The target is bacterial thioredoxin 1: MEEWKPDQLKQSLDNGDKVFLKLWKRGCGICKLSNSATDRMEKNNTHGLTFAKINVDDHPEMLDLAGTGSLPLFFVFADKEKKGMYTGFKGLEKLQEFVDESLS

The starting binder is a nanobody, numbered sequentially along its chain: DVQLVESGGGLVQPGGSLRLSCAYSGSNFRIIIMDWYRQAPGKERELVAGIYRNRRTGADSTNYADSVKGRFTISRDSAKNTVYLQMNSLKPEDTAVYYCNALVKRGRRVGLYWGQGTQVTVSS

The predicted pose of the binder on its target:
Amino acid sequence: MEEWKPDQLKQSLDNGDKVFLKLWKRGCGICKLSNSATDRMEKNNTHGLTFAKINVDDHPEMLDLAGTGSLPLFFVFADKEKKGMYTGFKGLEKLQEFVDESLS
Amino acid sequence: DVQLVESGGGLVQPGGSLRLSCAYSGSNFRIIIMDWYRQAPGKERELVAGIYRNRRTGADSTNYADSVKGRFTISRDSAKNTVYLQMNSLKPEDTAVYYCNALVKRGRRVGLYWGQGTQVTVSS
């Protein structure tokens, strides 16, 4: 997954891309646990998503996408808007289900 | 819905100053990030300056492109629903259409909004 700054998210949304976005921070154990699952999802990429992550220690404004919440946070964007939000990590199957439902 | 309207562009001599305004309007929304972008003819659109409210401190945080640091200042007047770009020491290479752009939250919806742009021309 590529590390983005917020302007890269805004440019991708402006292009009309489908985006899978992870918000993470340093020292987040659950964020680390999700890494292999999100790498597999990016490799298999059944929806033509652009996969990206943003570090909220460097970009705390990104937490406003959710209001508040525990990390990691996952978002699906399409058609220049947020289609879904998923908090935490409960395995690849649940996260893939979230993506599929967000885009259905 | 959310609308952004830029104003304050015009023709100015090198070394002059302009203040751009981005007035934002709509109901039940929150600006996550407000940015100024610019695009010169035949060039890609580039980020100029950005502003957001740090929720922990309550203070505004700002950032600038290297090409404008020390010359441009972004600021916010929340009472007037306006973000400003003060542009000092203008150069011919600052000639561009300037756009404001916002990432906005409305309830559970998050979306991207652009203004229509305002022309800045720096020429002797």
């Amino acid at each position: 997954m590529e590390e983005w700054k917020p302007d890269q998210l805004k440019q991708s949304l402006d292009n009309g891309d489908k985006v899978f976005l992870k918000l993470w921070k340093r020292g987040c154990g659950i964020c680390k646990l999700s890494n292999s699952a999100t790498d597999r999802m990016e490799k298999n990429n059944t929806h033509g998503l652009t996969f990206a992550k943003i570090n909220v220690d460097d970009h705390p404004e990104m937490l406003d996408l959710a209001g508040t919440g525990s990390l990691p946070l996952f978002f699906v964007f399409a058609d220049k808007e947020k289609k879904g939000m998923y908090t935490g990590f409960k395995g690849l199957e649940k996260l893939q289900e979230f993506v599929d439902e967000s885009l259905s | 819905d959310v609308q952004l309207v830029e104003s304050g562009g015009g023709l100015v001599q090198p070394g002059g100053s302009l203040r751009l305004s981005c007035a934002y309007s709509g109901s039940n929304f929150r600006i996550i990030i407000m940015d100024w972008y610019r695009q010169a003819p035949g060039k890609e659109r580039e980020l100029v300056a950005g502003i957001y409210r740090n929720r922990r401190t309550g203070a505004d945080s700002t950032n600038y492109a290297d090409s404008v640091k020390g010359r441009f200042t972004i600021s916010r007047d929340s009472a007037k629903n306006t973000v400003y770009l003060q542009m000092n020491s203008l150069k011919p290479e600052d000639t561009a259409v300037y756009y404001c752009n916002a990432l906005v939250k409305r309830g559970r919806r998050v979306g991207l909004y652009w203004g229509q742009g305002t022309q800045v021309t720096v020429s002797s």

All the structures and effects on binding described here come from computer prediction, with no laboratory measurement behind them.

Does I32→T, in CDR1, disrupt the binder's association with the target? Yes, association is predicted to suffer. The binder's I32 lies against E61, D64 and L65 on a target helix, and with threonine there the complex cannot be modelled reliably. A smaller, more polar side chain probably covers this patch less well. The starting sequence remains our working design.

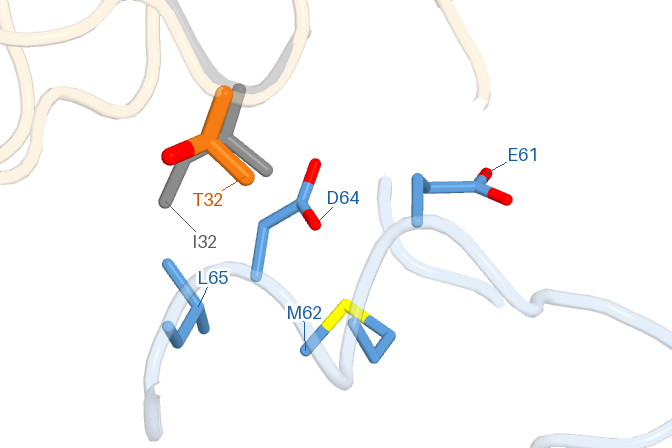
I32→T is shown with the old side chain in gray, the new one in orange, and target residues E61, M62, D64 and L65 in blue. Each close-up shows one of several predicted models, with close polar atoms joined by dashes; the text goes by what most predictions agree on, which may be fewer bonds.

What would you expect from D35→W, also in CDR1? Expect weaker binding, likely. The aspartate forms a salt bridge with the target's K10, whereas the tryptophan variant finds no convincing placement. Either the lost charge or the added bulk could be responsible, and we keep D35.

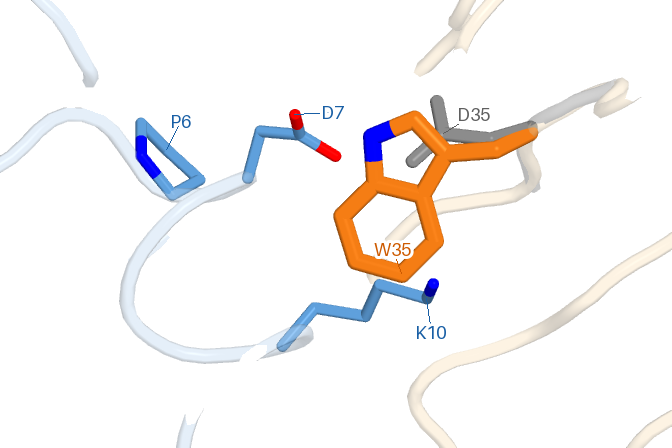
D35→W appears beside target residues P6, D7 and K10.

Is binding gained or reduced with K105→R + G111→R, both in CDR3? Gained, and by a wide margin in the prediction. K105 only grazes the target from D64 to G67, but R105 hydrogen-bonds to the backbone of D64 and rests against L65 and A66. Arginine's broad, hydrogen-donating tip plausibly suits this spot, where a helix gives way to a loop. At binder position 111, glycine skims the target's K80, and arginine skims K80 and E81. The contacts change more at 105, but the edits arrive together and share the credit. Both enter the working design.

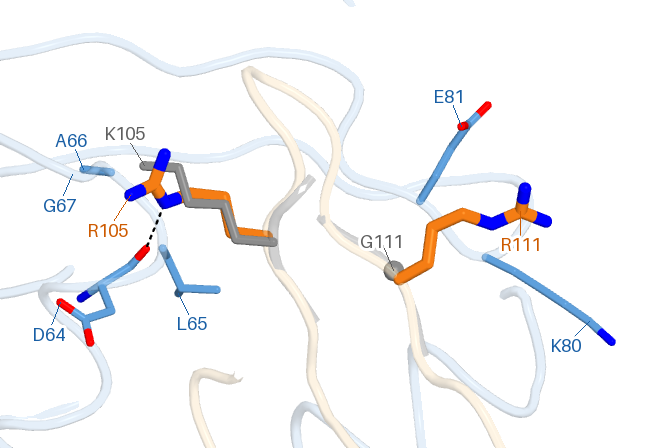
K105→R + G111→R is shown with target residues D64 to G67, K80 and E81.

Does L112→E, in CDR3, help or hurt? It hurts predicted binding badly. The leucine nestles against K10, L13 and D14 on another target helix, and the glutamate variant has no dependable binding position. A negative charge would be an awkward neighbor for both the nonpolar L13 and the acidic D14, so leucine stays.

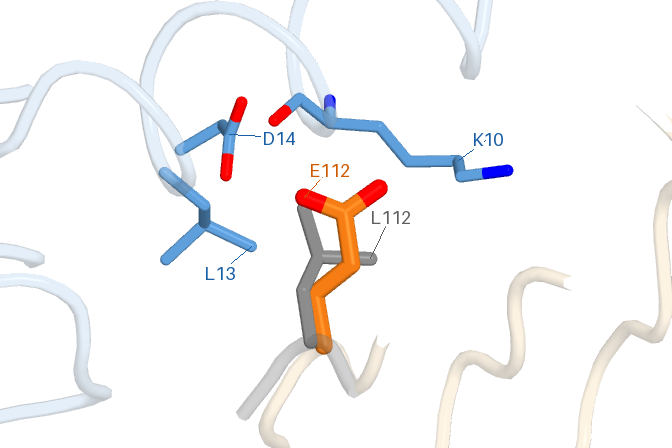
L112→E is laid onto the working design's pose, beside target residues K10, L13 and D14.

Would you expect L112→G to loosen the binder's hold? Yes, the modelled hold loosens greatly. Glycine has no side chain to set against the target's K10, L13 and D14, and the binder's placement becomes uncertain. Since no charge is added this time, losing the leucine seems damaging in itself, though extra backbone flexibility may contribute.

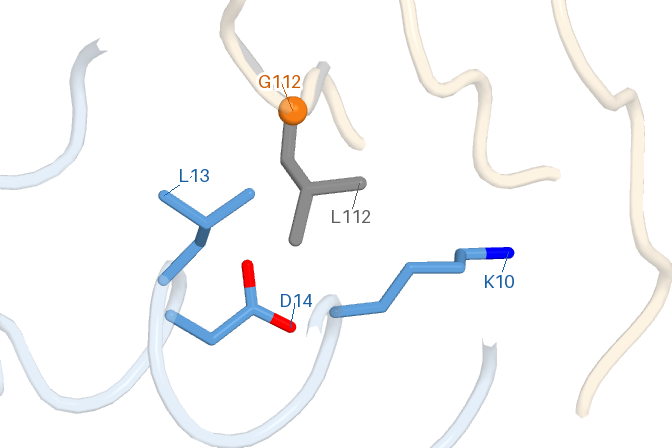
L112→G is shown facing target residues K10, L13 and D14.

Can the D35→P + R105→H variant out-bind the working design? No, it is predicted to fall far short, and no trustworthy complex emerges. It gives up both the aspartate that pairs with the target's K10 and the arginine that reaches the backbone of the target's D64. Proline may also strain the binder's fold, and histidine has less reach, but we cannot divide the blame.

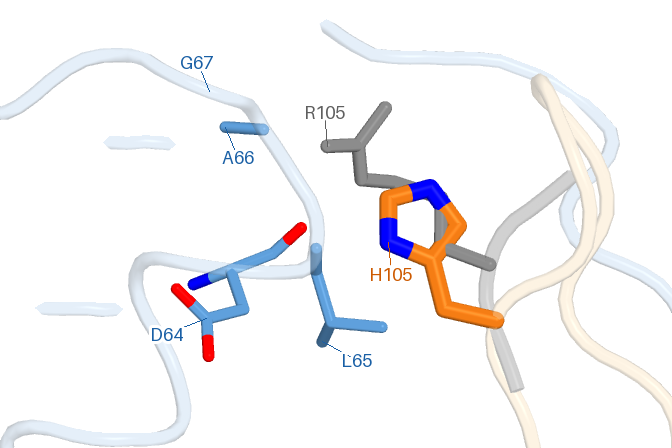
The R105→H edit is shown with target residues D64, L65, A66 and G67.

Does V110→F, in CDR3, disrupt association? Yes, severely, according to the prediction. In the working design, V110 fits against the target's L65, F77 and K82, while its backbone hydrogen-bonds to that of K82. With phenylalanine, no clear binding arrangement is found. The ring is probably too large for a site where the two backbones come so close.

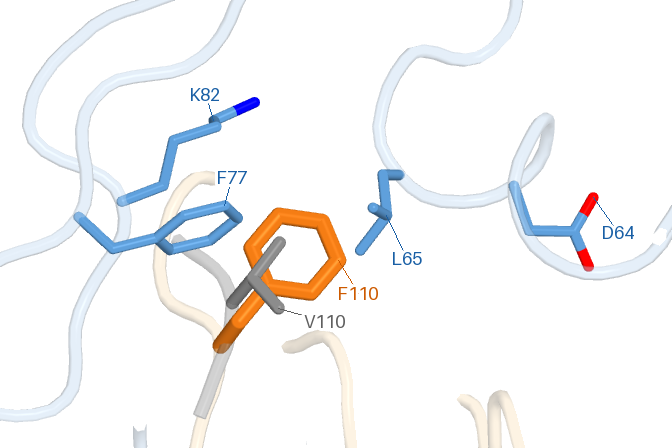
V110→F sits among target residues D64, L65, F77 and K82.

What would you expect if R53→K + N101→H were applied? Expect much weaker binding. Binder position 53, in CDR2, has no lasting contact with the target as either residue. In CDR3, H101 keeps the asparagine's hydrogen bond to the target's K10 and adds packing against it. These contacts do not explain the loss, and neither edit is kept.

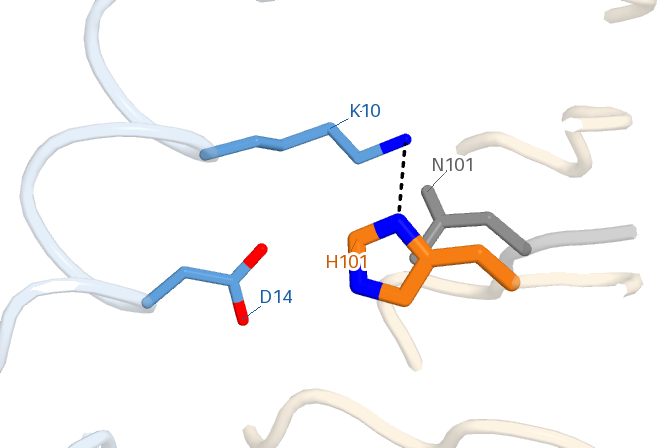
The N101→H edit is shown near target residues K10 and D14.

Is binding gained or reduced with G107→R? Reduced, the prediction says. Neither residue at this CDR3 position engages the target consistently, so the contacts offer no explanation. Glycine may allow a loop shape that arginine adopts less easily.

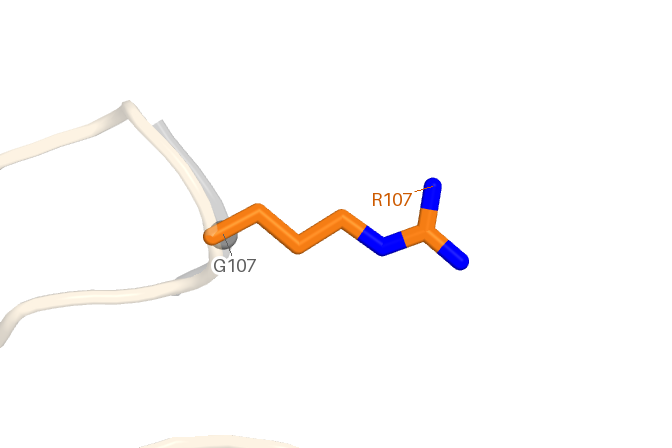
G107→R is shown with no target residue near enough to draw.

Does L112→K help or hurt? It hurts, with a steep fall in predicted binding and no settled position for the binder. You might expect lysine to pair with the target's D14, but it would also bring a positive charge close to K10. Taken with glutamate and glycine, this suggests that the patch around the target's L13 prefers a substantial nonpolar side chain.

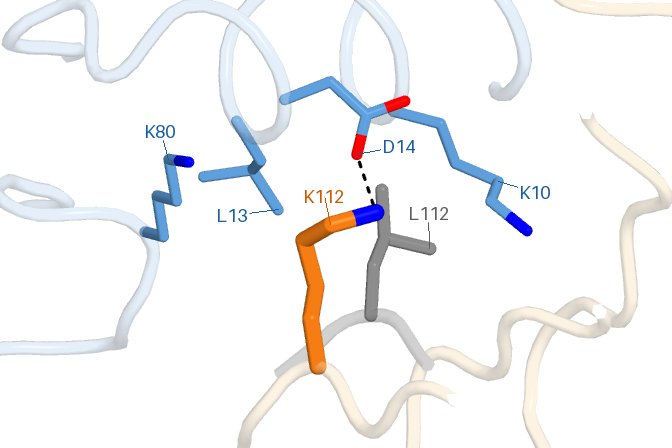
L112→K appears with target residues K10, L13, D14 and K80.

Would you expect R105→P to loosen the hold? Yes, the computed hold is far looser, and the binding geometry is left in doubt. Proline cannot supply arginine's hydrogen bond to the backbone of the target's D64. It probably also lacks the reach to cover L65 and A66, and it may bend CDR3.

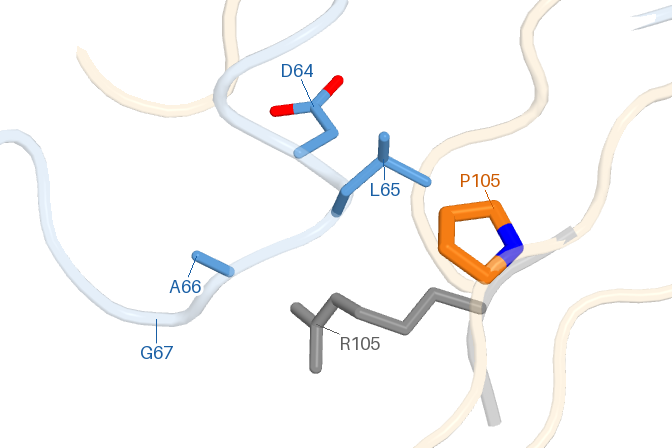
R105→P is shown opposite target residues D64 to G67.

Can the I33→K + L112→N variant out-bind the working design? No, its predicted binding trails far behind, with no reliable fit to the target. The binder's I33, in CDR1, leans on the target's E61, while L112 covers K10, L13 and D14. Both edits replace nonpolar packing with polar groups. The loss fits the other variants at 112, but tells us little about I33→K alone.

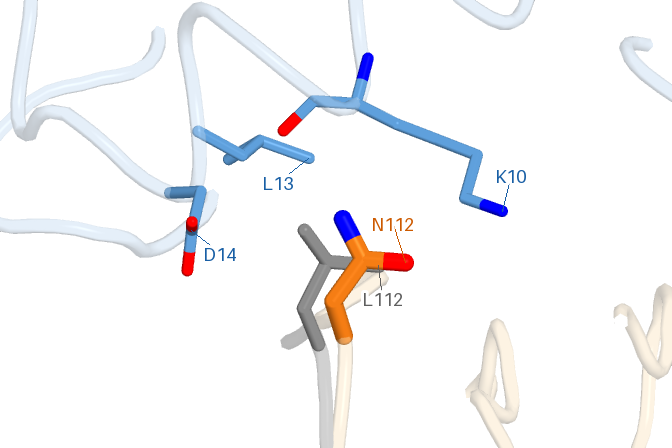
The L112→N edit is laid onto the working design's pose, beside target residues K10, L13 and D14.

Does I32→H disrupt association? Yes, modelled association is strongly disrupted. Where isoleucine lies across the target's E61, D64 and L65, histidine merely brushes D64. Other contacts appear: the binder's R45 forms a salt bridge with the target's D14, its L103 meets L65, and its L112 makes a backbone hydrogen bond with the backbone of K80. These evidently do not compensate. As with threonine, a more polar residue seems a poor match for this helix face.

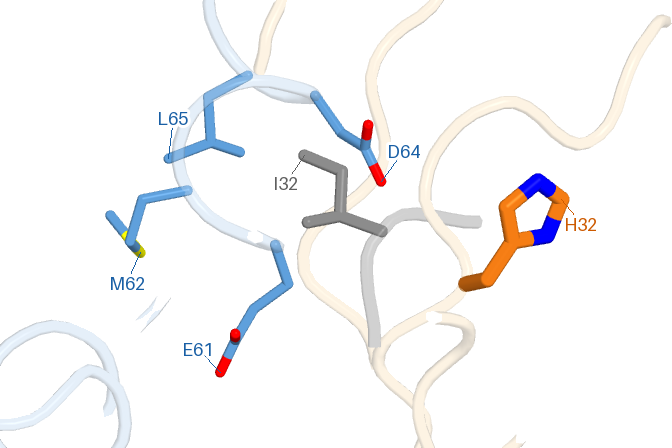
I32→H is shown against target residues E61, M62, D64 and L65.

What would you expect from R53→G? Expect roughly unchanged binding. Neither residue holds a contact with the target, and although the binder's Y37 gains a hydrogen bond to the target's K10, no clear advantage follows. The arginine appears dispensable, but the working design stays as it is.

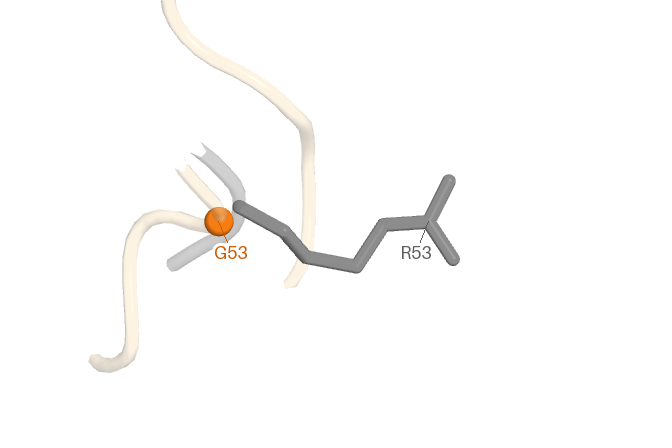
R53→G is shown with no target residue within drawing range.

Is binding gained or reduced with R108→L, in CDR3? Neither; predicted binding is about the same. Both residues hydrogen-bond to the target's K82 through their own backbone, which probably explains why the side chain can change so much. The edit is not carried forward.

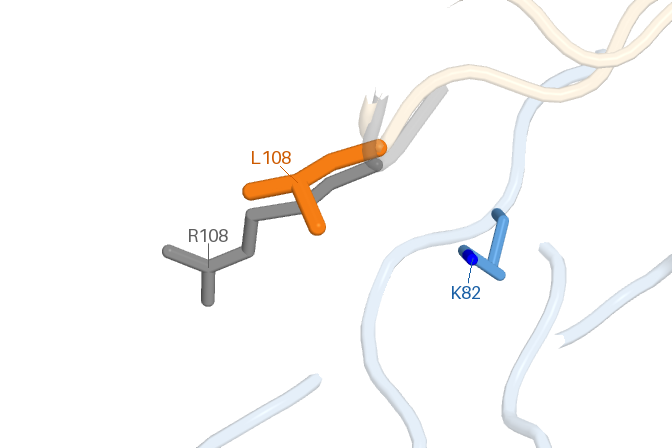
R108→L appears next to target residue K82.

Does R55→S + R111→Y help or hurt? It hurts the computed binding. The binder's R55, in CDR2, lightly touches the target's D64, and R111 does the same at K80 and E81; neither replacement keeps a regular contact. The binder's V110 also loses its backbone hydrogen bond to K82, and its L112 comes away from L13. Positive charge near the target's acidic residues may help seat the binder, though we cannot tell which edit matters more.

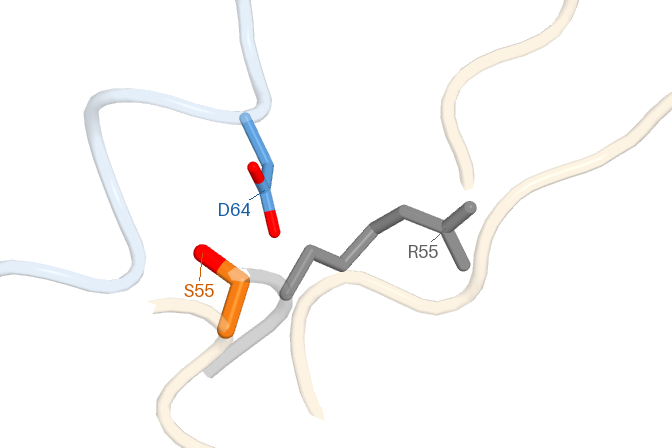
The R55→S edit is shown with target residue D64.

Would you expect R30→K, in CDR1, to loosen the hold? No, the predicted hold is essentially unchanged. Arginine rests against the target's D64, and lysine does likewise while adding a salt bridge. Either long, positive side chain seems to suit this acidic neighbor, and R30 stays.

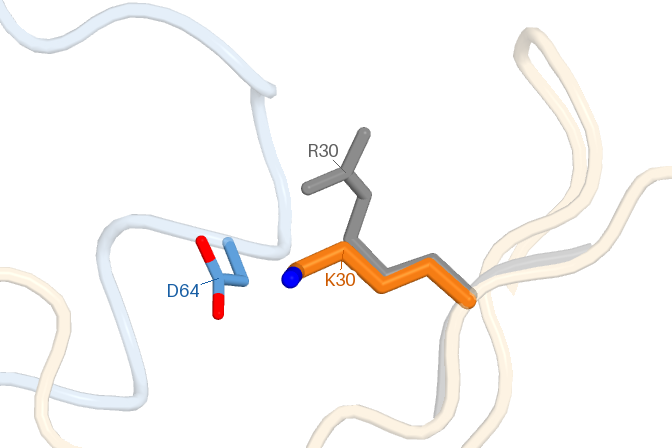
R30→K is shown beside target residue D64.

Can the R53→W variant out-bind the working design? Yes, it is predicted to, and the edit is kept. Like arginine, tryptophan makes no persistent contact with the target here, so direct contacts do not account for the gain. Since glycine brings no such benefit, simply removing the charge is an unlikely explanation; the large ring may instead influence the shape of CDR2.

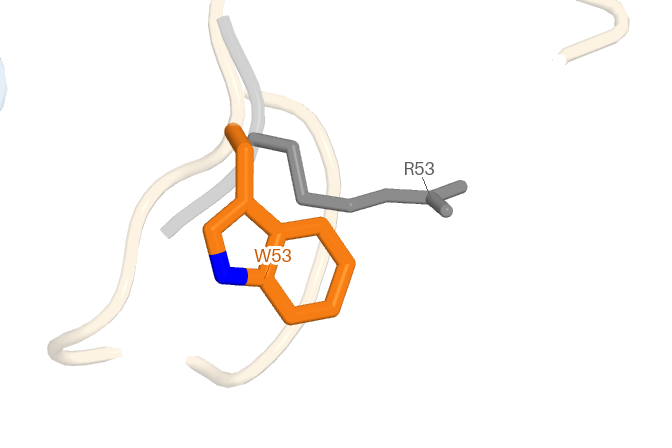
R53→W is shown with no target residue close enough to include.

The best design overall carries R53→W + K105→R + G111→R: DVQLVESGGGLVQPGGSLRLSCAYSGSNFRIIIMDWYRQAPGKERELVAGIYWNRRTGADSTNYADSVKGRFTISRDSAKNTVYLQMNSLKPEDTAVYYCNALVRRGRRVRLYWGQGTQVTVSS

It is predicted to bind far better than the starting nanobody, although confidence in its modelled interface is only moderate.

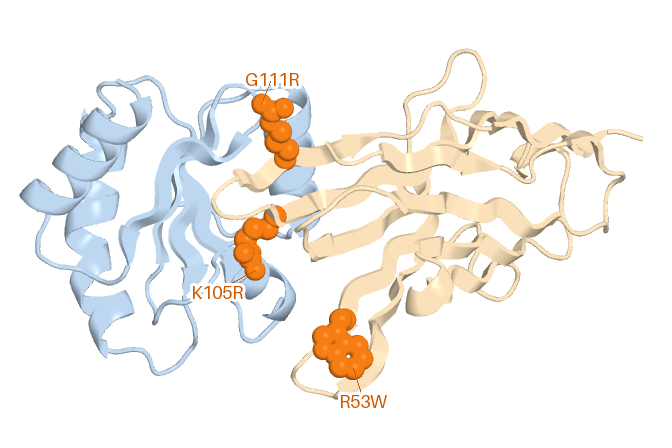
The whole final complex shows the target in pale blue, the binder in pale orange, and the side chains changed from the start as orange spheres.

So what does this target want from a binder? The predictions favor well-fitted aliphatic side chains at three binder positions: I32 against the target's E61, D64 and L65, V110 against L65, F77 and K82, and L112 against K10, L13 and D14. They also favor arginines at 105 and 111, taken as a pair, with the first reaching the backbone of the target's D64 and the second lying on E81.

Around these, the favored design supplies polar partners for the target's charges. The binder's D35 and N101 meet K10, its W114 meets D14, its R30 and R55 pair with D64, its R56 with D57, and its R109 with E81, though most of these are not varied on their own. Lysine is tolerated at binder position 30 and leucine at 108, while tryptophan is preferred at 53 without a lasting target contact.

The predictions argue against polar replacements at 32, charge or glycine at 112, a bulky ring at 35 or 110, proline at 105, and arginine in place of G107.